# Minibinder variants against an HTH asnC-type domain-containing protein

Target, an HTH asnC-type domain-containing protein: MAIDRLDARLLELLADEPRIGVLELSRRLGVARGTAQARLDRLTARGVIRGFGPQVDPAALGYPVTAFATLEIRQGQGNDVRAHLAAVPEVLELHTTTGSGDMLCRLVARSNADLQRVIDRVLGFEGIVRAATAIVMENPVPLRIVPLVRQAADDGDPP

Starting binder: GAAEIEIYDEAVPEGYVIRYVFRFNLDDPEQRRSMPEIGEEFYNINKDKKREAEREGRPAELSMRIEPDEPPYVLIIIILRIYKPRRRR

In silico complex, binder last:
């Protein structure tokens, strides 16, 4: 499913100004308000926009330490492990992966000392055999989407 | 920049092992300066964890080594072993 350049401009404005109203959005895009609303509705209905919400900084909540843990899981335990990890608030995301590990987990902690407590809670379920955890030292390219949006629009909207 | 830090946790037949590996680039002045501070911080964290395990009746061993890696890198390796409780007679 392709997006066009108008979609991309709309998505970029929302990324930069998440609280922008549809009327101002239409003014910035140079289109009728109904057109802007229809595009927003279409992008949402098709799942291009997954939702709207505040971006909350874990460090500001008292969790400045971020780490990624690769987990090795006992055969047949995947669903129970997912349920266990979903109940741990310090687990911000969990992926099943190919390769040497079974799952990749983003963790946060209050301190380096606290990180081991978080790892212990993760491993508190017998379905997880081992963990290898790398502490994030820098985040030089933060999570972002606008460059990808621009590329997708260029590929899907030929001259 | 910053030193690389990796933590390996594993259940083993005799108990539990936590292994920390820190890799410092000694040509980076910031990493060279921070190396003793980071080593001490993680050693003290594990010293506290060792004492907690011992209070719970689990013997534990803590060690720290500094090893050369490919120049200009050096490793600090900290290992905490927590053993299963001894059997009572």
């Amino acid at each position: 499913m392709a997006i066009d350049r108008l979609d991309a401009r709309l998505l970029e404005l929302l990324a930069d100004e998440p609280r922008i109203g549809v009327l101002e959005l239409s003014r910035r895009l140079g289109v009728a308000r109904g057109t802007a609303q229809a595009r927003l509705d279409r992008l949402t209905a098709r799942g291009v926009i997954r939702g709207f919400g505040p971006q909350v900084d874990p460090a500001a909540l008292g969790y400045p330490v971020t780490a990624f843990a690769t987990l090795e899981i006992r055969q047949g335990q995947g669903n129970d492990v997912r349920a266990h990890l979903a109940a741990v608030p310090e687990v911000l995301e969990l992926h099943t992966t190919t390769g040497s590990g079974d799952m990749l987990c983003r963790l946060v902690a209050r301190s380096n000392a606290d990180l081991q407590r978080v790892i212990d809670r993760v491993l508190g379920f017998e379905g997880i055999v081992r963990a290898a955890t790398a502490i994030v030292m820098e985040n030089p390219v933060p999570l972002r989407i606008v460059p990808l949006v621009r590329q997708a629009a260029d590929d899907g909207d030929p001259p | 920049g910053a030193a690389e830090i990796e933590i390996y946790d594993e259940a083993v037949p005799e108990g539990y092992v936590i292994r920390y590996v820190f890799r410092f680039n000694l040509d980076d002045p910031e990493q060279r300066r921070s190396m003793p501070e980071i080593g001490e911080e993680f050693y003290n964290i594990n010293k506290d964890k060792k004492r907690e395990a011992e209070r719970e009746g689990r013997p534990a061993e803590l060690s720290m080594r500094i090893e050369p890696d490919e120049p200009p890198y050096v490793l600090i390796i900290i290992i905490l072993r927590i053993y299963k409780p001894r059997r009572r007679r």

All structures and binding outcomes here were computed, and none was measured in an assay.

## The binder's first and second strands

Per the model, I7Q moved binding sharply downward from the starting design, which served as the template. Binder I7, in the first strand, had rested against target I119 and formed a backbone hydrogen bond with target T133. With glutamine, no reliable complex was predicted, perhaps because a polar amide suits that hydrophobic spot poorly.

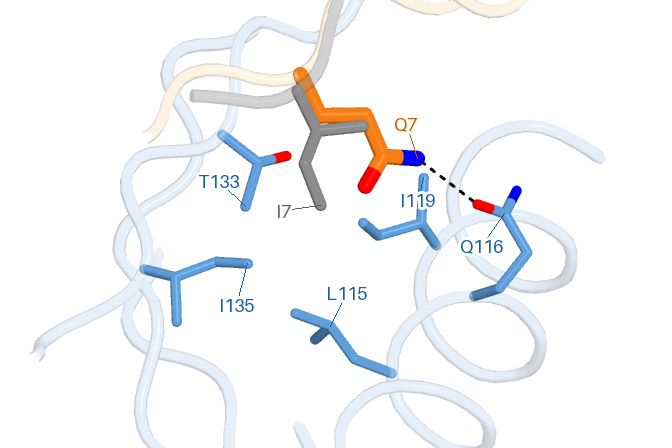
I7Q near target L115, Q116, I119, T133 and I135, with the old side chain gray, the new one orange and target residues blue. The close-ups each come from a single predicted structure, whose polar contacts are dashed; the description keeps to bonds found in a majority of the models.

Logged I18E. Predicted affinity worsened greatly. Binder I18, in the second strand, had touched target Q116, whereas the glutamate candidate could not be placed with confidence. Partly burying a charge may have been costly.

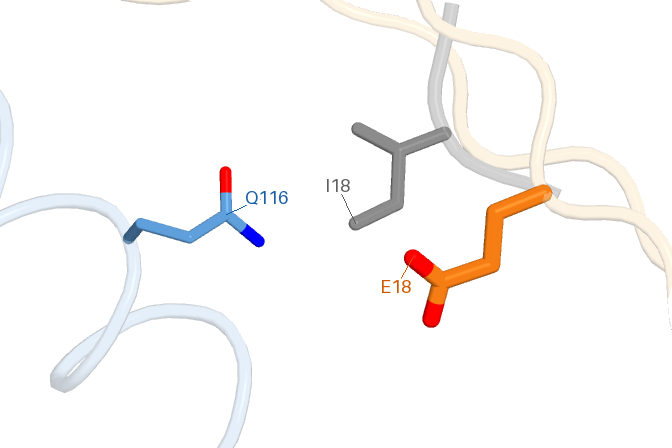
I18E beside target Q116.

Modelled binding by the I18Y candidate trailed far behind the template's. Again no dependable pose emerged. Since both an acid and a large aromatic fared badly, the space beside target Q116 probably favored a compact, nonpolar side chain.

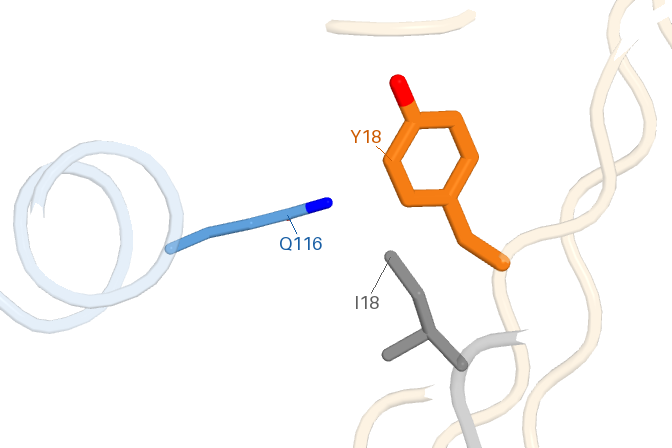
I18Y beside target Q116.

Placed in the template, E10R seemed highly unfavorable to computed binding. Binder E10 had lain against target R130 in a salt bridge. Reversing the charge would turn attraction into repulsion, a plausible reason why the model found no convincing complex.

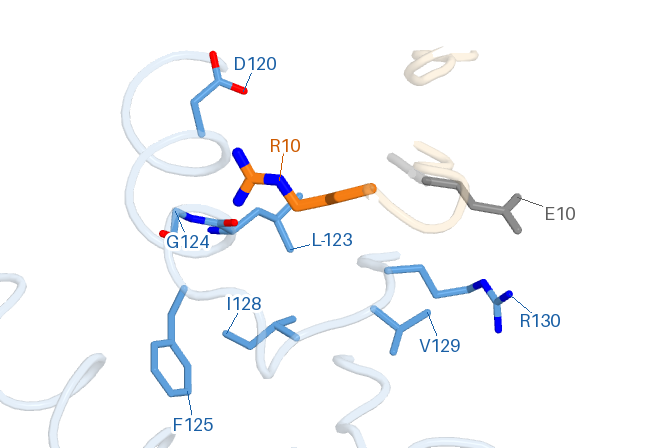
E10R laid onto the template's pose, near target L123, V129 and R130.

When the binder took on I7W, its expected engagement was severely impaired. The isoleucine's contact with target I119 gave way to an uncertain pose. Tryptophan is hydrophobic but bulky, so together with I7Q this suggested that both size and polarity mattered here.

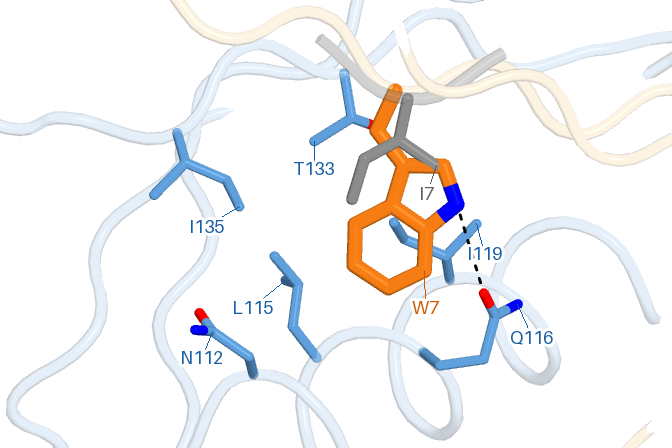
I7W among target L115, Q116, I119, T133 and I135.

The model put binding after Y20N far below the template's. Binder Y20 had reached from the second strand to hydrogen-bond with target Q116. Asparagine also forms hydrogen bonds but may have been too short, though there was no trustworthy structure to check.

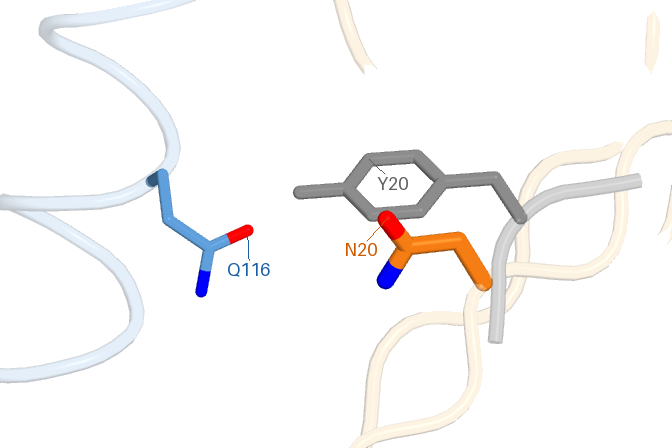
Y20N beside target Q116.

## The first strand and the target's strand edge

Logged D9E. Computed affinity fell steeply. Binder D9 had hydrogen-bonded to target Q116, touched target I119 and L123, and paired its backbone with target A131, all close to the like charge of target D120. The glutamate candidate had no reliable placement. Its extra methylene may have fitted poorly in this crowded spot.

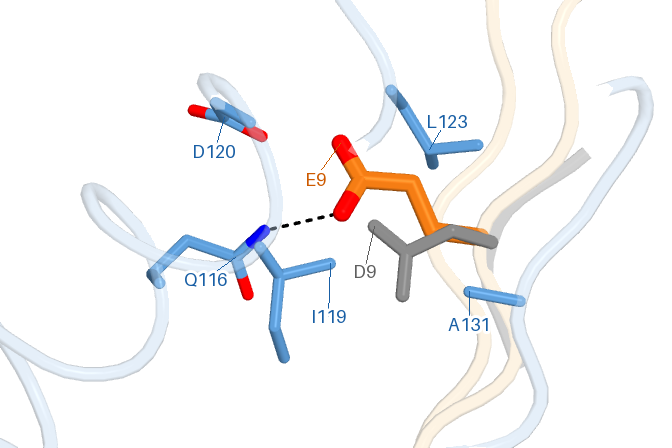
D9E among target Q116, I119, D120, L123 and A131.

Predicted binding by the A11R candidate far surpassed the template's. Binder A11 had only grazed target V129. Arginine hydrogen-bonded to the backbone of target L123 and I128 and lay against target E126, while its own backbone paired with target V129. Binder I5 lost its contact with target M137. The long, positive side chain probably suited the carbonyls exposed where the target's helix ends in a loop. A11R was carried forward into the template.

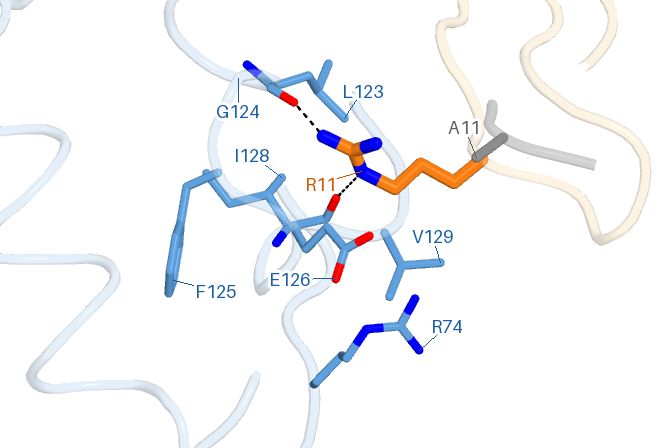
A11R near target L123, E126, I128 and V129.

In this new template, D9Y appeared strongly unfavorable to modelled binding. Tyrosine kept the backbone bond to target A131 and touched target L123, R130 and A131, but gave up the hydrogen bond to target Q116 and the contact with target I119. Binder I18 also parted from target Q116. New contacts from binder R11 to target V129 and binder I45 to target Q116 apparently did not compensate.

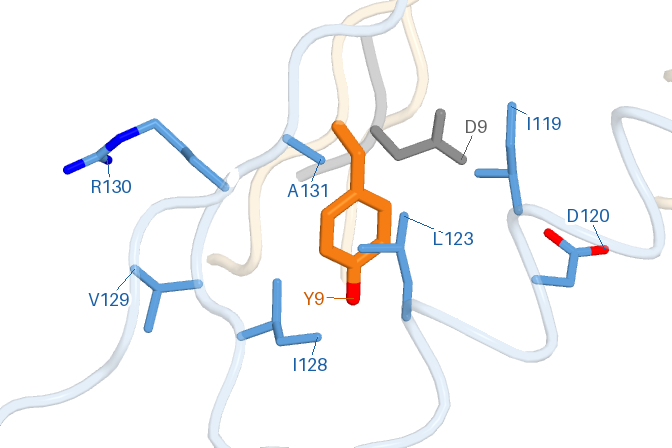
D9Y among target I119, D120, L123, R130 and A131.

With E6D, the binder's expected engagement was preserved. Both acids merely brushed target T133 and A134, so shortening the side chain probably cost little. The template stayed as it was.

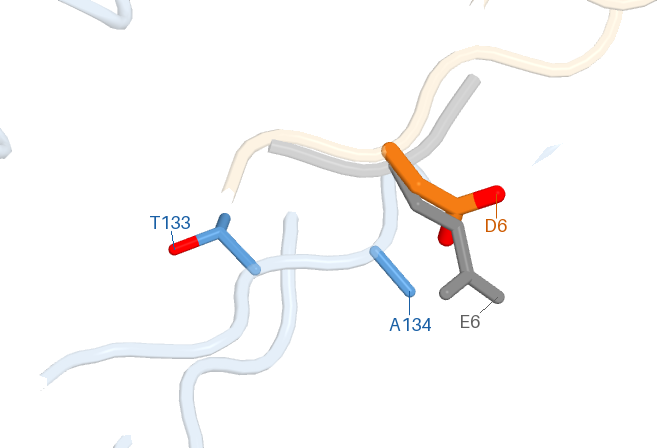
E6D beside target T133 and A134.

Per the model, D9E, now tried with binder R11 present, moved binding downward. This time a pose was predicted, and glutamate kept the aspartate's contacts, but binder I18 lost touch with target Q116. As with tyrosine, a larger residue at binder position 9 may have disturbed the neighboring fit.

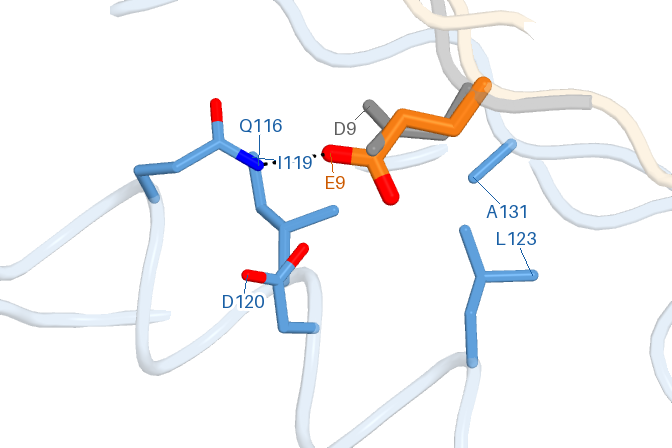
D9E in the R11 template, among target Q116, I119, D120, L123 and A131.

## The binder's helix and neighboring strands

Logged N46L. Predicted affinity improved. Neither residue at this position in the binder's helix held a lasting contact with the target. Elsewhere, binder I7 and F42 gained contact with target I135, and binder Y20 settled against target Q116. Leucine favors helices and nonpolar packing, so it may have helped by organizing the binder's own face. N46L joined the template.

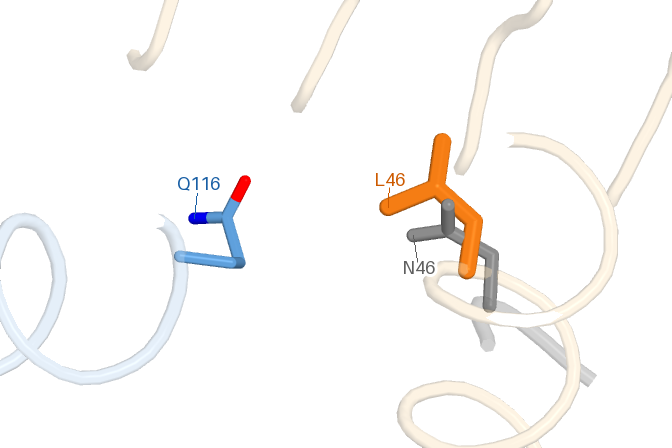
N46L with target Q116 nearby.

Computed binding by the A3S candidate resembled the template's. Binder A3, early in the first strand, had skimmed target M137, and serine made no persistent contact. So faint a touch seemed dispensable, and the change was not kept.

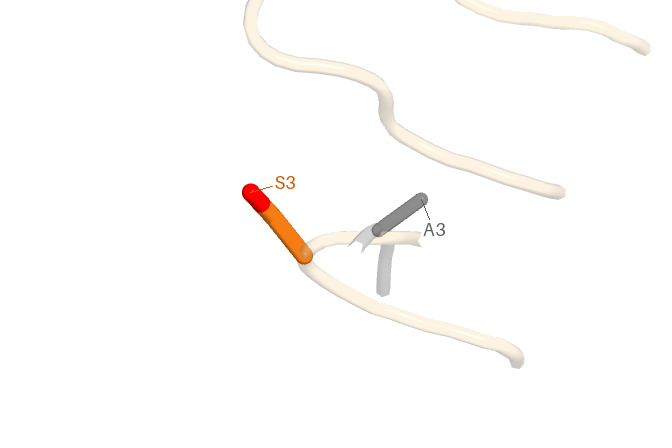
A3S, with no target residue close enough to draw.

F42D+L46M seemed unfavorable to predicted binding. Binder F42 had leaned on target N112 and I135, and aspartate held neither. Binder E41 also lost its hydrogen bond and packing with target N112, and binder I7 separated from target I135. Binder position 46 still had no stable target contact. Losing the aromatic ring was a plausible cause, but neither change was tried alone.

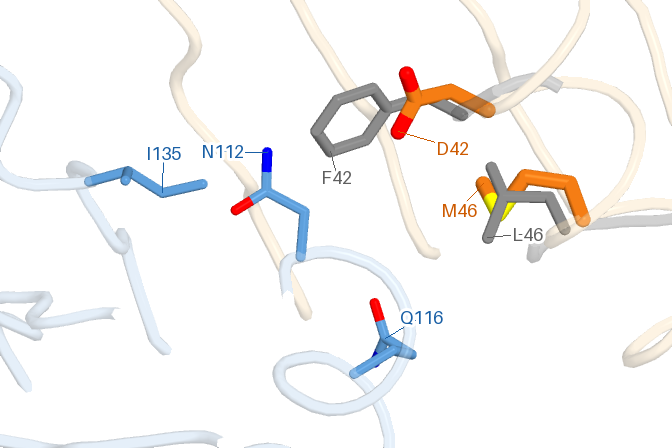
F42D+L46M near target N112, Q116 and I135.

When the binder took on A3S+F22L, its expected engagement was enhanced. Binder S3 only grazed target M137, as alanine had, and neither residue at second-strand position 22 made regular contact with the target. Binder I7 lost its contact with target I135, so the contacts did not explain the gain. Because A3S alone had been neutral, F22L was implicated, by itself or together with the serine. Both changes entered the template.

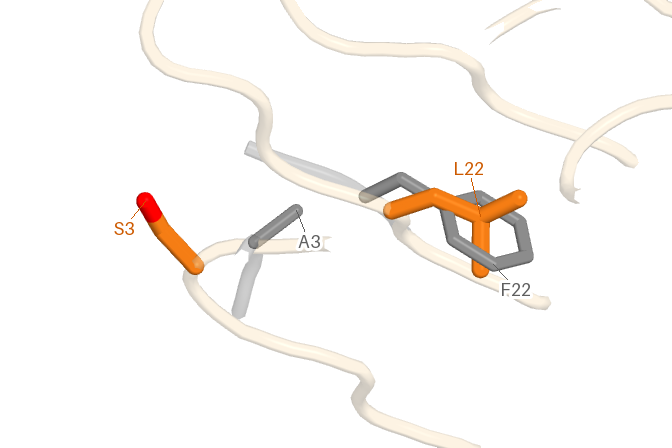
A3S+F22L, with no target residue close enough to draw.

Per the model, binding dropped far below the template's after Y8P+P36E. Binder Y8 had rested on target A132, while binder P36, in the helix, had no consistent target partner. The candidate gave no credible complex. Proline lacks a backbone amide hydrogen and could have distorted the pairing strand, but its effect could not be separated from that of P36E.

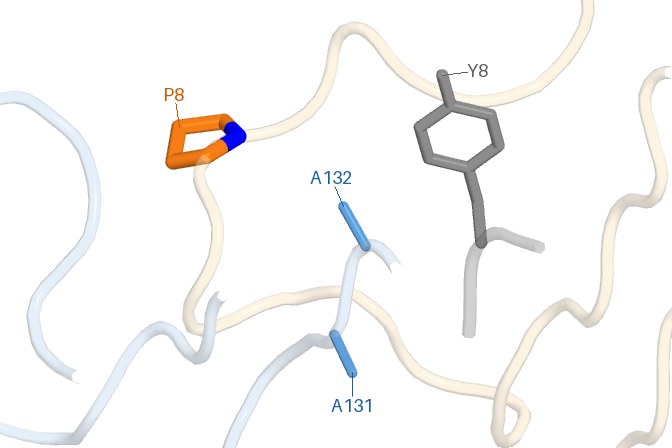
Y8P from Y8P+P36E, laid onto the template's pose beside target A131 and A132.

Logged K49R. Modelled affinity was maintained. Arginine kept the lysine's salt bridge with target D120 but not its contact with target Q116, while binder D9 gained contact with target L123. Either positive side chain seemed adequate, and the template retained lysine.

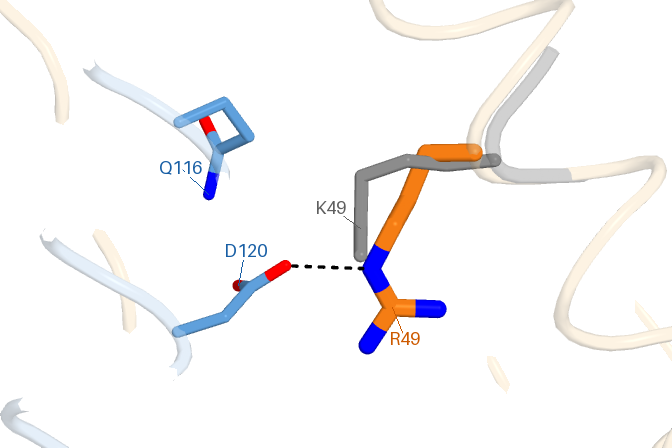
K49R near target Q116 and D120.

## The whole interface

The best design carried A3S+A11R+F22L+N46L and was predicted, with a confident interface, to bind far better than the start.

Final binder: GASEIEIYDERVPEGYVIRYVLRFNLDDPEQRRSMPEIGEEFYNILKDKKREAEREGRPAELSMRIEPDEPPYVLIIIILRIYKPRRRR

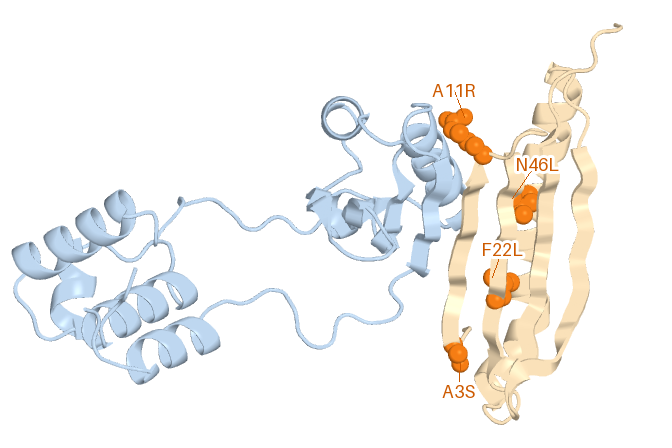
The final complex, with the target pale blue, the binder pale orange and the side chains changed by A3S+A11R+F22L+N46L as orange spheres.

The predictions favored a binder strand whose positions 5, 7, 9 and 11 paired backbones with target I135, T133, A131 and V129, respectively. Along that strand they preferred isoleucine at 7 against target I119, a short aspartate at 9 bonding to target Q116, glutamate at 10 opposite target R130, and arginine at 11 reaching the backbone at the end of the target's helix.

Beside the strand, the favored design held target Q116 with a compact, nonpolar I18 and a long, hydrogen-bonding Y20. Its helix set E41, F42 and I45 against target N112, and a positive residue at 49 against target D120. Leucines at binder positions 46 and, probably, 22 appeared to help indirectly.

The predictions disfavored polar or bulky replacements at binder positions 7 and 18, larger residues at 9, a positive charge at 10 and a short amide at 20. Proline at 8 and aspartate at 42 were also suspect, although each was seen only alongside another change.